# Reading an antibody interface with a HicA family toxin

An aspartate sits on a strand of the target, just ahead of a glycine-rich turn, placing a negative charge beside a run of backbone groups. The target is a bacterial addiction module toxin of the HicA family, and the binder is an antibody Fv. All structures and binding effects here are computed, not measured.

Target sequence: MKAQKTRDVLKYLKGLGWVYLRDGQGSHELWGMPDESVKASIPTGHREVSPGVLRQIQNAGVELPREWR

Starting design: VH: QVQLVQSGAEVKKPGASVKVSCKAFGYTFTDYRMHWVRQAPGQGLEWVGWINPPFDITNYAQKFQGRVTMTRDTSISTAYMELSRLRSDDTAVYYCARSSLGEGAMEIWGQGTMVTVSS VL: DIQMTQSPSSVSASVGDRVTIACRASESVKNFLNWYQQRPGKAPQLLIYAASKLQSGVPSRFSGSGSGTDFTLTINSLQPEDFATYYCQQHYSRENTFGGGTKLEIK

Backbone model:
């Protein structure tokens, strides 16, 4: 899993129907499906999303692009 | 010196639209969220919404959904708020205010723009 | 949305007094609570963020406390420049909301 630009991660999640839900701690925002059935904390204050956070998104049930691996 | 400078006062008739600008100085415009907050004469503060300038992402108060549009031009570090179908109770001072991404603490405020809606 | 109720709506006090302003949320906002000061004719200024953290450049006579639904702004040893209206603001929910304000009048 390779670090990805935060803009690209949010664009991809938005394409899956994810929306901003609320603020998190620090430079994080909670994003997910409108009903919150699937959600994750995204470090939107950072230019890149780390491989660890990308794995958390994947573990929340999101199929990530093959090119991110 | 970090500051936000807003466009001048506007007088509008009911049914018109207004577009207020907010130019950022002294910081990286795309590192921060921009809020819009209004205050009717003699009244309290009312949150209108925010925009994340690096992304095409906005968050509006339900009361303004469908009437407000927040945009930005990152090349000139400027945020905009457009409010359509104006009515007399939209008369207020409109402030822009900066917060950190992922945080809602509005640490830097513009000087305010008076928008008057009268027939 | 989350409603924020401030009390009192106004208070009159003397220089040197200790003043306490309350803010109550209709449901928990955890520590996602900020306090602002607005002097007459001026834009608001941030005083306190994350319920209790003092913003840079704000005098130490200001303090915030509370979590969940009940929050307090305290001004120790009130000064003439503290004549202003004070607002709380939550950002825990998607839609941010302000309290109705508390006007502090100095004799």
């Amino acid at each position: 899993m390779k670090a990805q630009k935060t803009r690209d991660v949010l664009k991809y999640l938005k394409g899956l129907g994810w929306v901003y839900l609320r603020d998190g701690q620090g430079s994080h925002e909670l994003w997910g499906m409108p009903d919150e059935s699937v959600k994750a904390s995204i470090p939107t204050g950072h230019r890149e999303v780390s491989p660890g956070v990308l794995r958390q998104i994947q573990n929340a049930g999101v199929e990530l692009p093959r090119e991110w691996r | 010196q970090v500051q936000l400078v807003q466009s001048g006062a506007e007088v509008k008739k009911p049914g018109a639209s207004v577009k207020v600008s907010c130019k950022a100085f002294g910081y990286t415009f795309t590192d921060y969220r921009m809020h819009w907050v209004r205050q009717a004469p003699g009244q309290g503060l009312e949150w209108v919404g925010w925009i994340n300038p690096p992304f095409d992402i906005t968050n509006y108060a339900q009361k303004f959904q469908g009437r407000v549009t927040m945009t930005r031009d990152t090349s000139i570090s400027t945020a905009y708020m457009e409010l359509s179908r104006l009515r007399s109770d939209d008369t207020a001072v409109y402030y822009c205010a900066r917060s950190s991404l992922g945080e809602g603490a509005m640490e830097i405020w513009g000087q305010g723009t008076m928008v008057t809606v009268s027939s | 949305d989350i409603q924020m109720t401030q009390s009192p709506s106004s208070v009159s006090a003397s220089v040197g007094d200790r003043v306490t302003i309350a803010c109550r949320a209709s449901e928990s906002v955890k520590n996602f609570l900020n306090w602002y000061q607005q002097r007459p004719g001026k834009a608001p200024q941030l005083l306190i963020y994350a319920a209790s953290k003092l913003q840079s450049g704000v005098p130490s006579r200001f303090s915030g406390s509370g979590s969940g639904t009940d929050f307090t702004l305290t001004i120790n040893s009130l000064q003439p420049e503290d004549f202003a209206t004070y607002y709380c603001q939550q950002h825990y929910s998607r839609e941010n909301t302000f309290g109705g304000g508390t006007k502090l009048e100095i004799k």

Numbering runs sequentially along each chain, not by an antibody scheme. The aspartate is target D23, which initially meets heavy-chain R33 and light-chain F32 and H91. Each round mutates the working design, the best variant so far.

## Round 1: light-chain F32H

Light-chain F32 rests against target D23 and G24. Is the F32H variant predicted to bind worse than the working design?

No, they are comparable, and F32 stays. Histidine hydrogen-bonds to the target's G24 backbone, which may offset the lost packing.

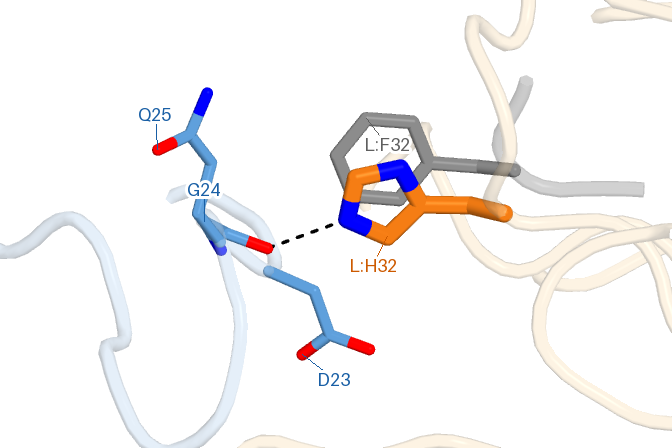
Light-chain F32H, with the old side chain in gray, the new one in orange, and target D23, G24 and Q25 in blue. Dashes in these pictures mark polar contacts in a single prediction; a bond that most other predictions lack is treated as absent in the text.

## Round 2: heavy-chain F55V

Heavy-chain F55 lies on T6, R7 and L10 of a target helix. Where does F55V land relative to the working design?

On par in the prediction, so F55 remains. Valine keeps R7 and L10, while heavy-chain I57 gains target K14. A smaller hydrophobic group apparently suffices.

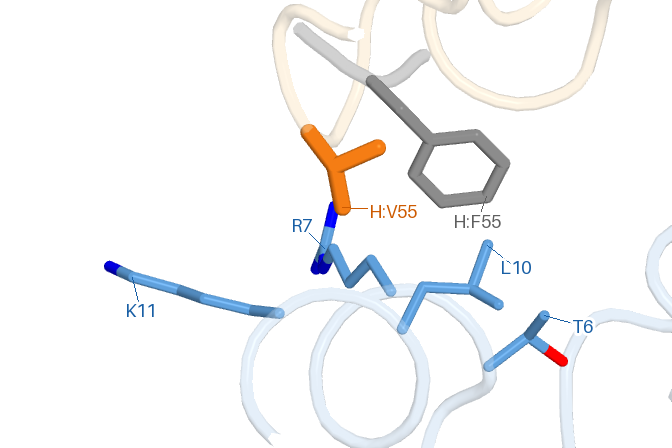
Heavy-chain F55V beside target T6, R7, L10 and K11.

## Round 3: heavy-chain R33V, I57F and E103N

Heavy-chain R33 forms salt bridges with target D23 and E29, I57 contacts target W31, and E103 grazes target D23 and G26. What do R33V, I57F and E103N do to the interaction?

They loosen it greatly in the model, leaving no reliable bound arrangement. Losing the salt bridges is a plausible cause, but no mutation is isolated.

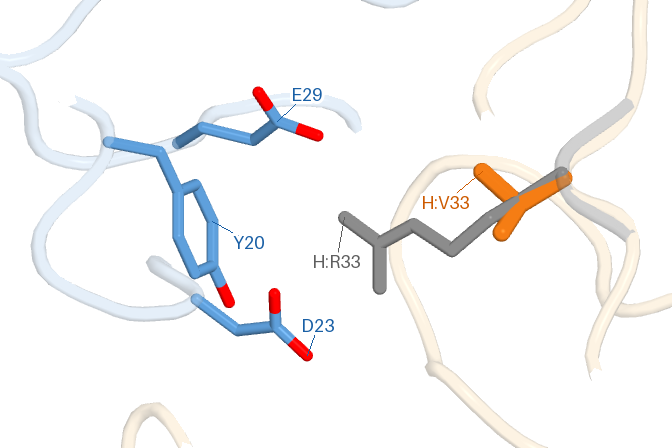
Heavy-chain R33V overlaid on the earlier pose, with target Y20, D23 and E29.

## Round 4: heavy-chain G102R, light-chain F32Y and H91N

Heavy-chain G102 skims the target's turn. Light-chain F32 touches target D23 and G24, and H91 hydrogen-bonds to D23. Do G102R, F32Y and H91N damage binding?

They do: predicted binding suffers badly, and the antibody cannot be placed with confidence. Disturbed contacts around D23 may contribute.

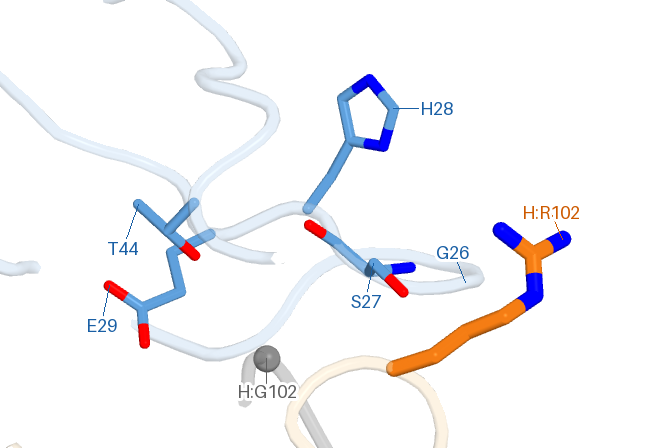
Heavy-chain G102R overlaid on the earlier pose, with target G26, S27, H28 and E29.

## Round 5: heavy-chain R33Y, W50K and F55W

Heavy-chain R33 pairs with the target's two acids, W50 leans on target Y20, and F55 covers the helix. Is the combination of R33Y, W50K and F55W affinity-enhancing, affinity-reducing or neutral?

It is predicted to be strongly affinity-reducing. No dependable complex emerges, perhaps because charge pairing and aromatic packing change together.

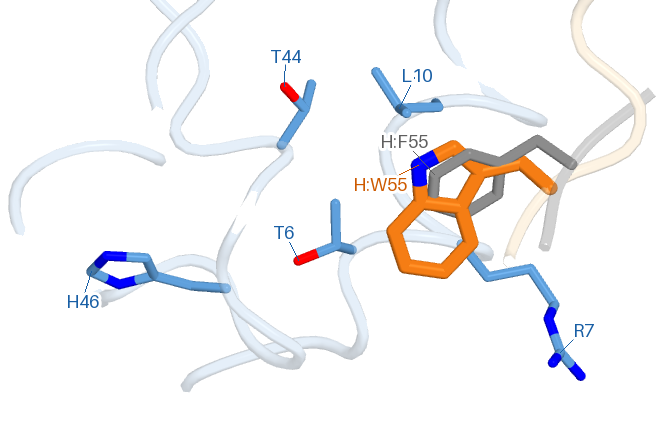
Heavy-chain F55W near target T6, R7, L10 and H46.

## Round 6: heavy-chain R33K

Heavy-chain R33, the partner of target D23 and E29, now changes alone. Is R33K worse at binding than the working design?

No, the predictions are similar, and R33 stays. Lysine keeps both salt bridges, suggesting that positive charge matters more here than arginine's shape.

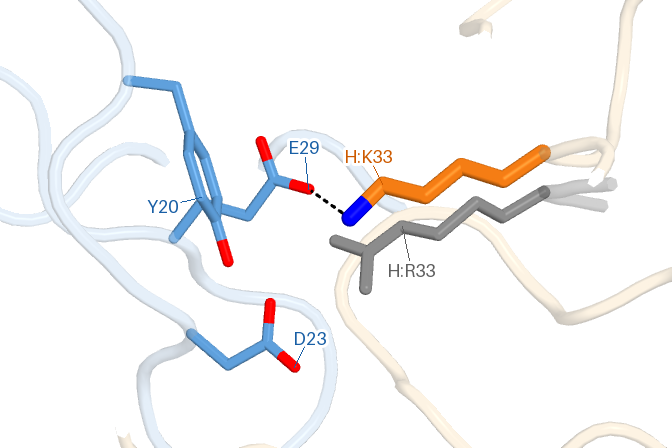
Heavy-chain R33K with target Y20, D23 and E29.

## Round 7: heavy-chain F55Q and L101G, light-chain F32R

Heavy-chain F55 meets the target helix, heavy-chain L101 meets target T44 and G45, and light-chain F32 meets target D23 and G24. Where does a variant with F55Q, L101G and F32R land?

Far below the working design, with no trustworthy modelled placement. Removing three hydrophobic side chains probably costs too much packing.

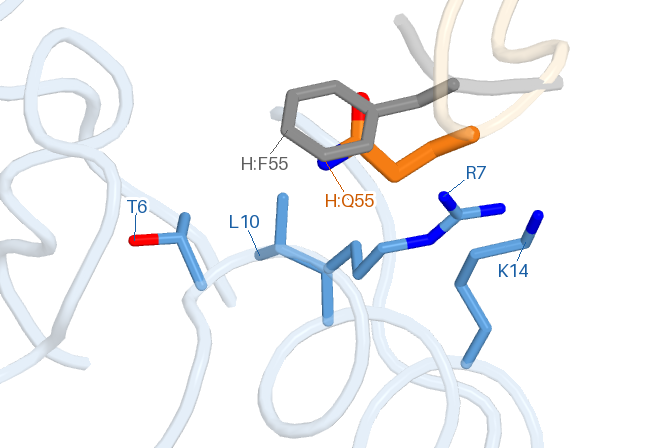
Heavy-chain F55Q beside target T6, R7, L10 and K14.

## Round 8: heavy-chain R33Y and G102L

Heavy-chain R33 bridges target D23 and E29, while G102 only brushes the turn. What do R33Y and G102L do to the interaction?

They sharply weaken the predicted interaction, and its geometry becomes uncertain. Every variant lacking a positive charge at position 33 has fared poorly, which suggests a cause, although each carries other mutations.

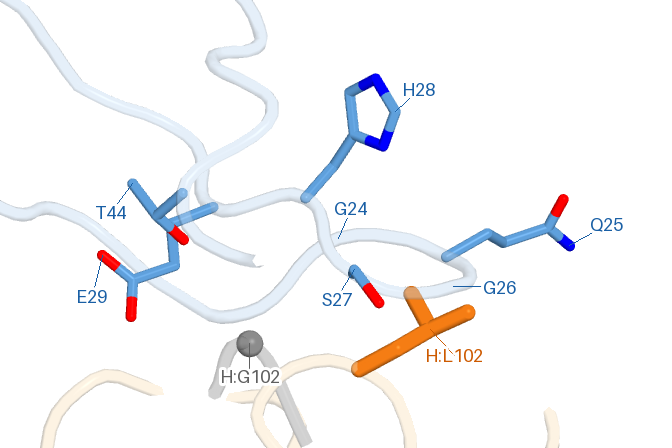
Heavy-chain G102L overlaid on the earlier pose, with target G24 through E29.

## Round 9: heavy-chain G104K

Heavy-chain G104, in CDR-H3, makes only glancing contact with target D23. Does G104K damage binding?

It does not: predicted binding improves greatly, and this becomes the working design. Lysine lies against D23 and hydrogen-bonds to the backbone of target G24, G26 and H28, while light-chain F32 gains target Q25. The turn's carbonyl oxygens likely form a good nest for an ammonium group.

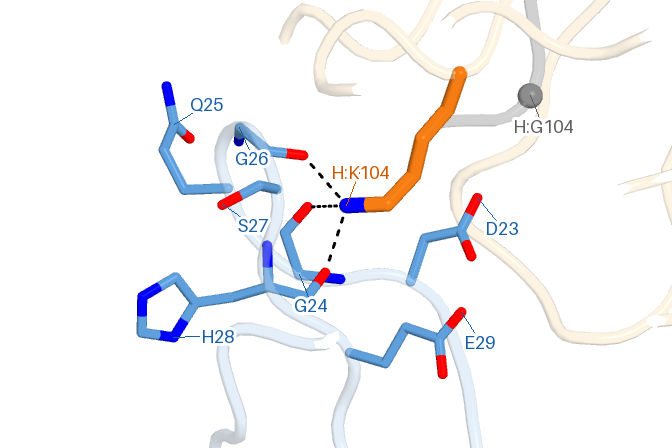
Heavy-chain G104K with target D23 through E29.

## Round 10: heavy-chain K104M

Heavy-chain K104 now contacts target D23 and the turn's backbone. Does K104M enhance affinity, reduce it or leave it alone?

It reduces predicted affinity severely and gives no reliable pose, so K104 stays. Methionine has similar reach but is uncharged and donates no side-chain hydrogen bonds, implying that filling the space is not enough.

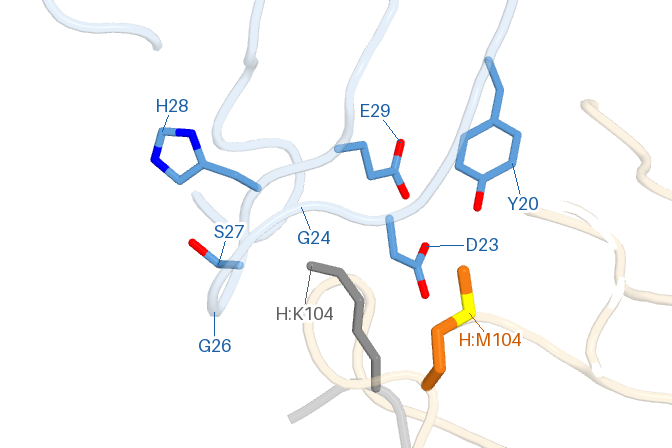
Heavy-chain K104M overlaid on the earlier pose, with target D23, G24, G26 and H28.

## Round 11: heavy-chain W50M and F55Q

Heavy-chain W50 starts out against target Y20. F55 now touches target R7 and L10, and its backbone hydrogen-bonds to target K14. Is the variant with W50M and F55Q predicted to bind worse?

Yes, far worse, with no convincing bound structure. Losing two aromatic surfaces may be responsible, though their shares cannot be separated.

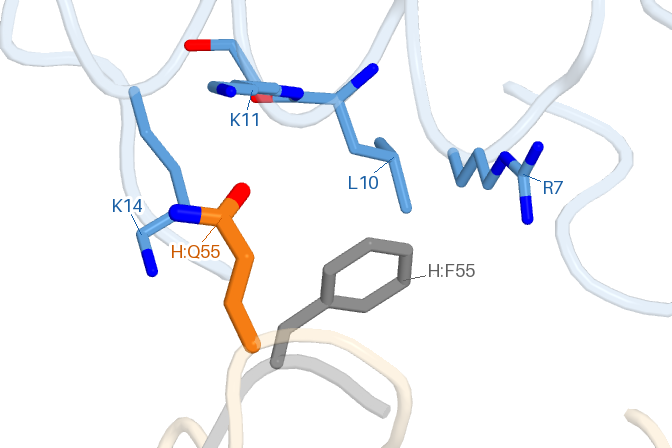
Heavy-chain F55Q overlaid on the earlier pose, with target R7, L10, K11 and K14.

## Round 12: light-chain R94I

Light-chain R94 sits at the fringe of target Y20, L21 and R22. Where does R94I land relative to the working design?

Below it in the prediction, so R94 remains. Isoleucine settles against L21, heavy-chain F55 gains packing with target K11 and K14, and light-chain N31 hydrogen-bonds to target Q25. These added contacts do not explain the decline.

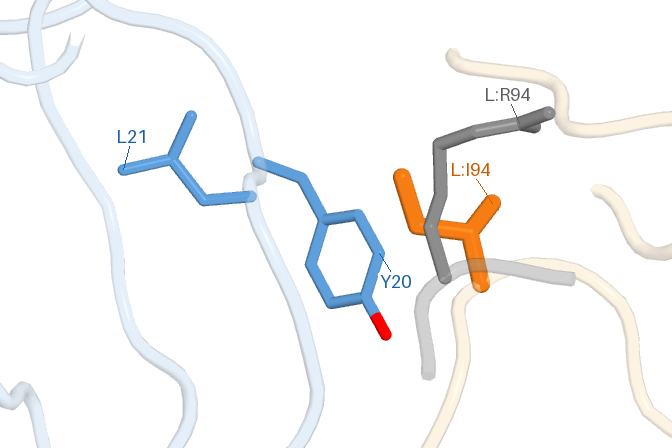
Light-chain R94I beside target Y20 and L21.

## Round 13: heavy-chain P54E and I57F

Heavy-chain P54 has no consistent target contact, while I57 touches target K14 and W31. What do P54E and I57F do to the interaction?

They tighten it in the model, and both carry forward. E54 makes a salt bridge and a backbone hydrogen bond with target R7. F57 contacts target Y20 and W31, and heavy-chain N59 also meets Y20. Either the charge pair or the aromatic packing could account for the gain.

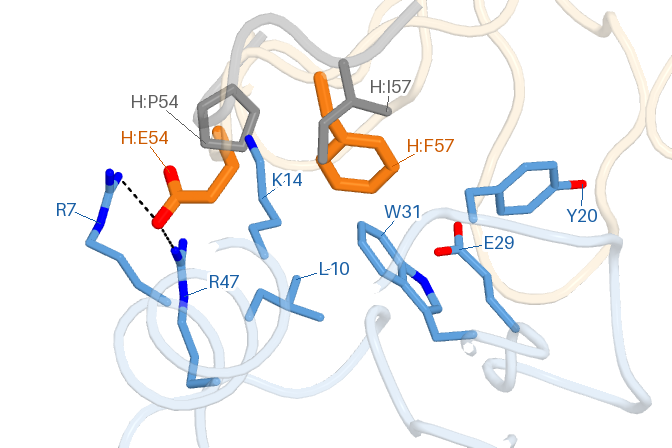
Heavy-chain P54E and I57F with target R7, K14, Y20 and W31.

## Round 14: heavy-chain F55Y

In this working design, heavy-chain F55 lies across target T6, R7 and L10. Does F55Y harm binding?

No, predicted binding improves, and Y55 is kept. Tyrosine touches the same residues, so the contacts leave the gain unexplained. Its hydroxyl may suit this partly polar surface.

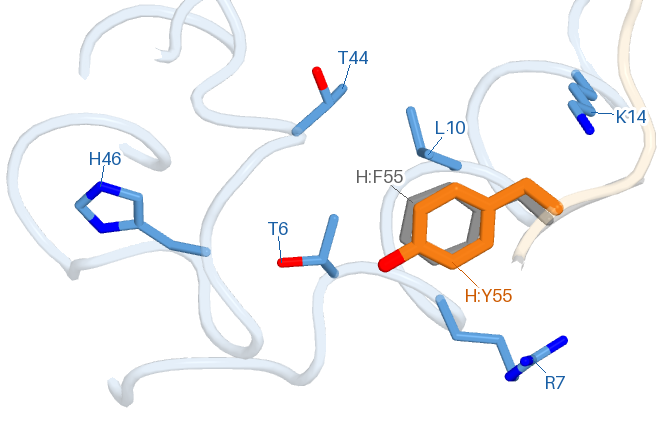
Heavy-chain F55Y near target T6, R7, L10 and H46.

## Round 15: heavy-chain F57I and G102L, light-chain Y92A

Heavy-chain F57 rests on target W31, and G102 grazes target G26 and S27. Light-chain Y92 brushes target R22 and D23. Are F57I, G102L and Y92A together affinity-enhancing, affinity-reducing or neutral?

They are predicted to enhance affinity, and all three are kept. I57 retains W31, L102 presses against G26, and A92 only skims R22. None earns individual credit, but leucine evidently fits at 102 here, which casts more suspicion on R33Y in round 8.

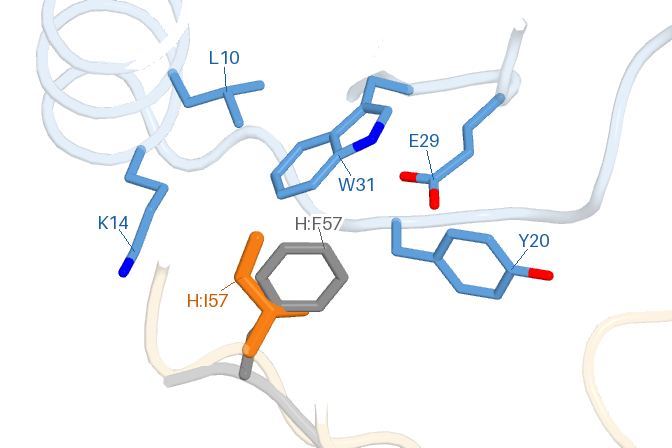
Heavy-chain F57I with target L10, K14, Y20 and W31.

## The resulting design

The best design overall comes from round 15 and is predicted to bind far better than the start. It carries heavy-chain P54E, F55Y, G102L and G104K, plus light-chain Y92A.

Final sequence: VH: QVQLVQSGAEVKKPGASVKVSCKAFGYTFTDYRMHWVRQAPGQGLEWVGWINPEYDITNYAQKFQGRVTMTRDTSISTAYMELSRLRSDDTAVYYCARSSLLEKAMEIWGQGTMVTVSS VL: DIQMTQSPSSVSASVGDRVTIACRASESVKNFLNWYQQRPGKAPQLLIYAASKLQSGVPSRFSGSGSGTDFTLTINSLQPEDFATYYCQQHASRENTFGGGTKLEIK

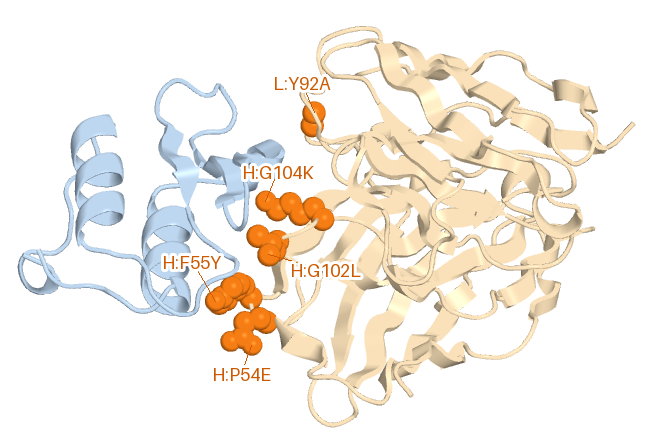
The whole final complex, with the target in pale blue, the binder in pale orange, and side chains that differ from the start as orange spheres.

## What this target wants from a binder

The predictions favor positive charge around target D23: arginine or lysine at heavy-chain 33 to pair with D23 and E29, and lysine at heavy-chain 104 to engage the turn's backbone. Light-chain H91 and F32 complete this patch, with histidine a comparable option at 32.

Along the target helix, they favor tyrosine at heavy-chain 55. Glutamate at heavy-chain 54 complements target R7, though its benefit is never isolated. Heavy-chain W50 and a hydrophobic residue at 57 cover target Y20 and W31, heavy-chain L101 and L102 rest on target G45 and G26, and heavy-chain D31 pairs with target R47.

The predictions argue against methionine at heavy-chain 104, isoleucine at light-chain 94, and combinations that remove the charge at heavy-chain 33 or strip several aromatic contacts from the core of the interface.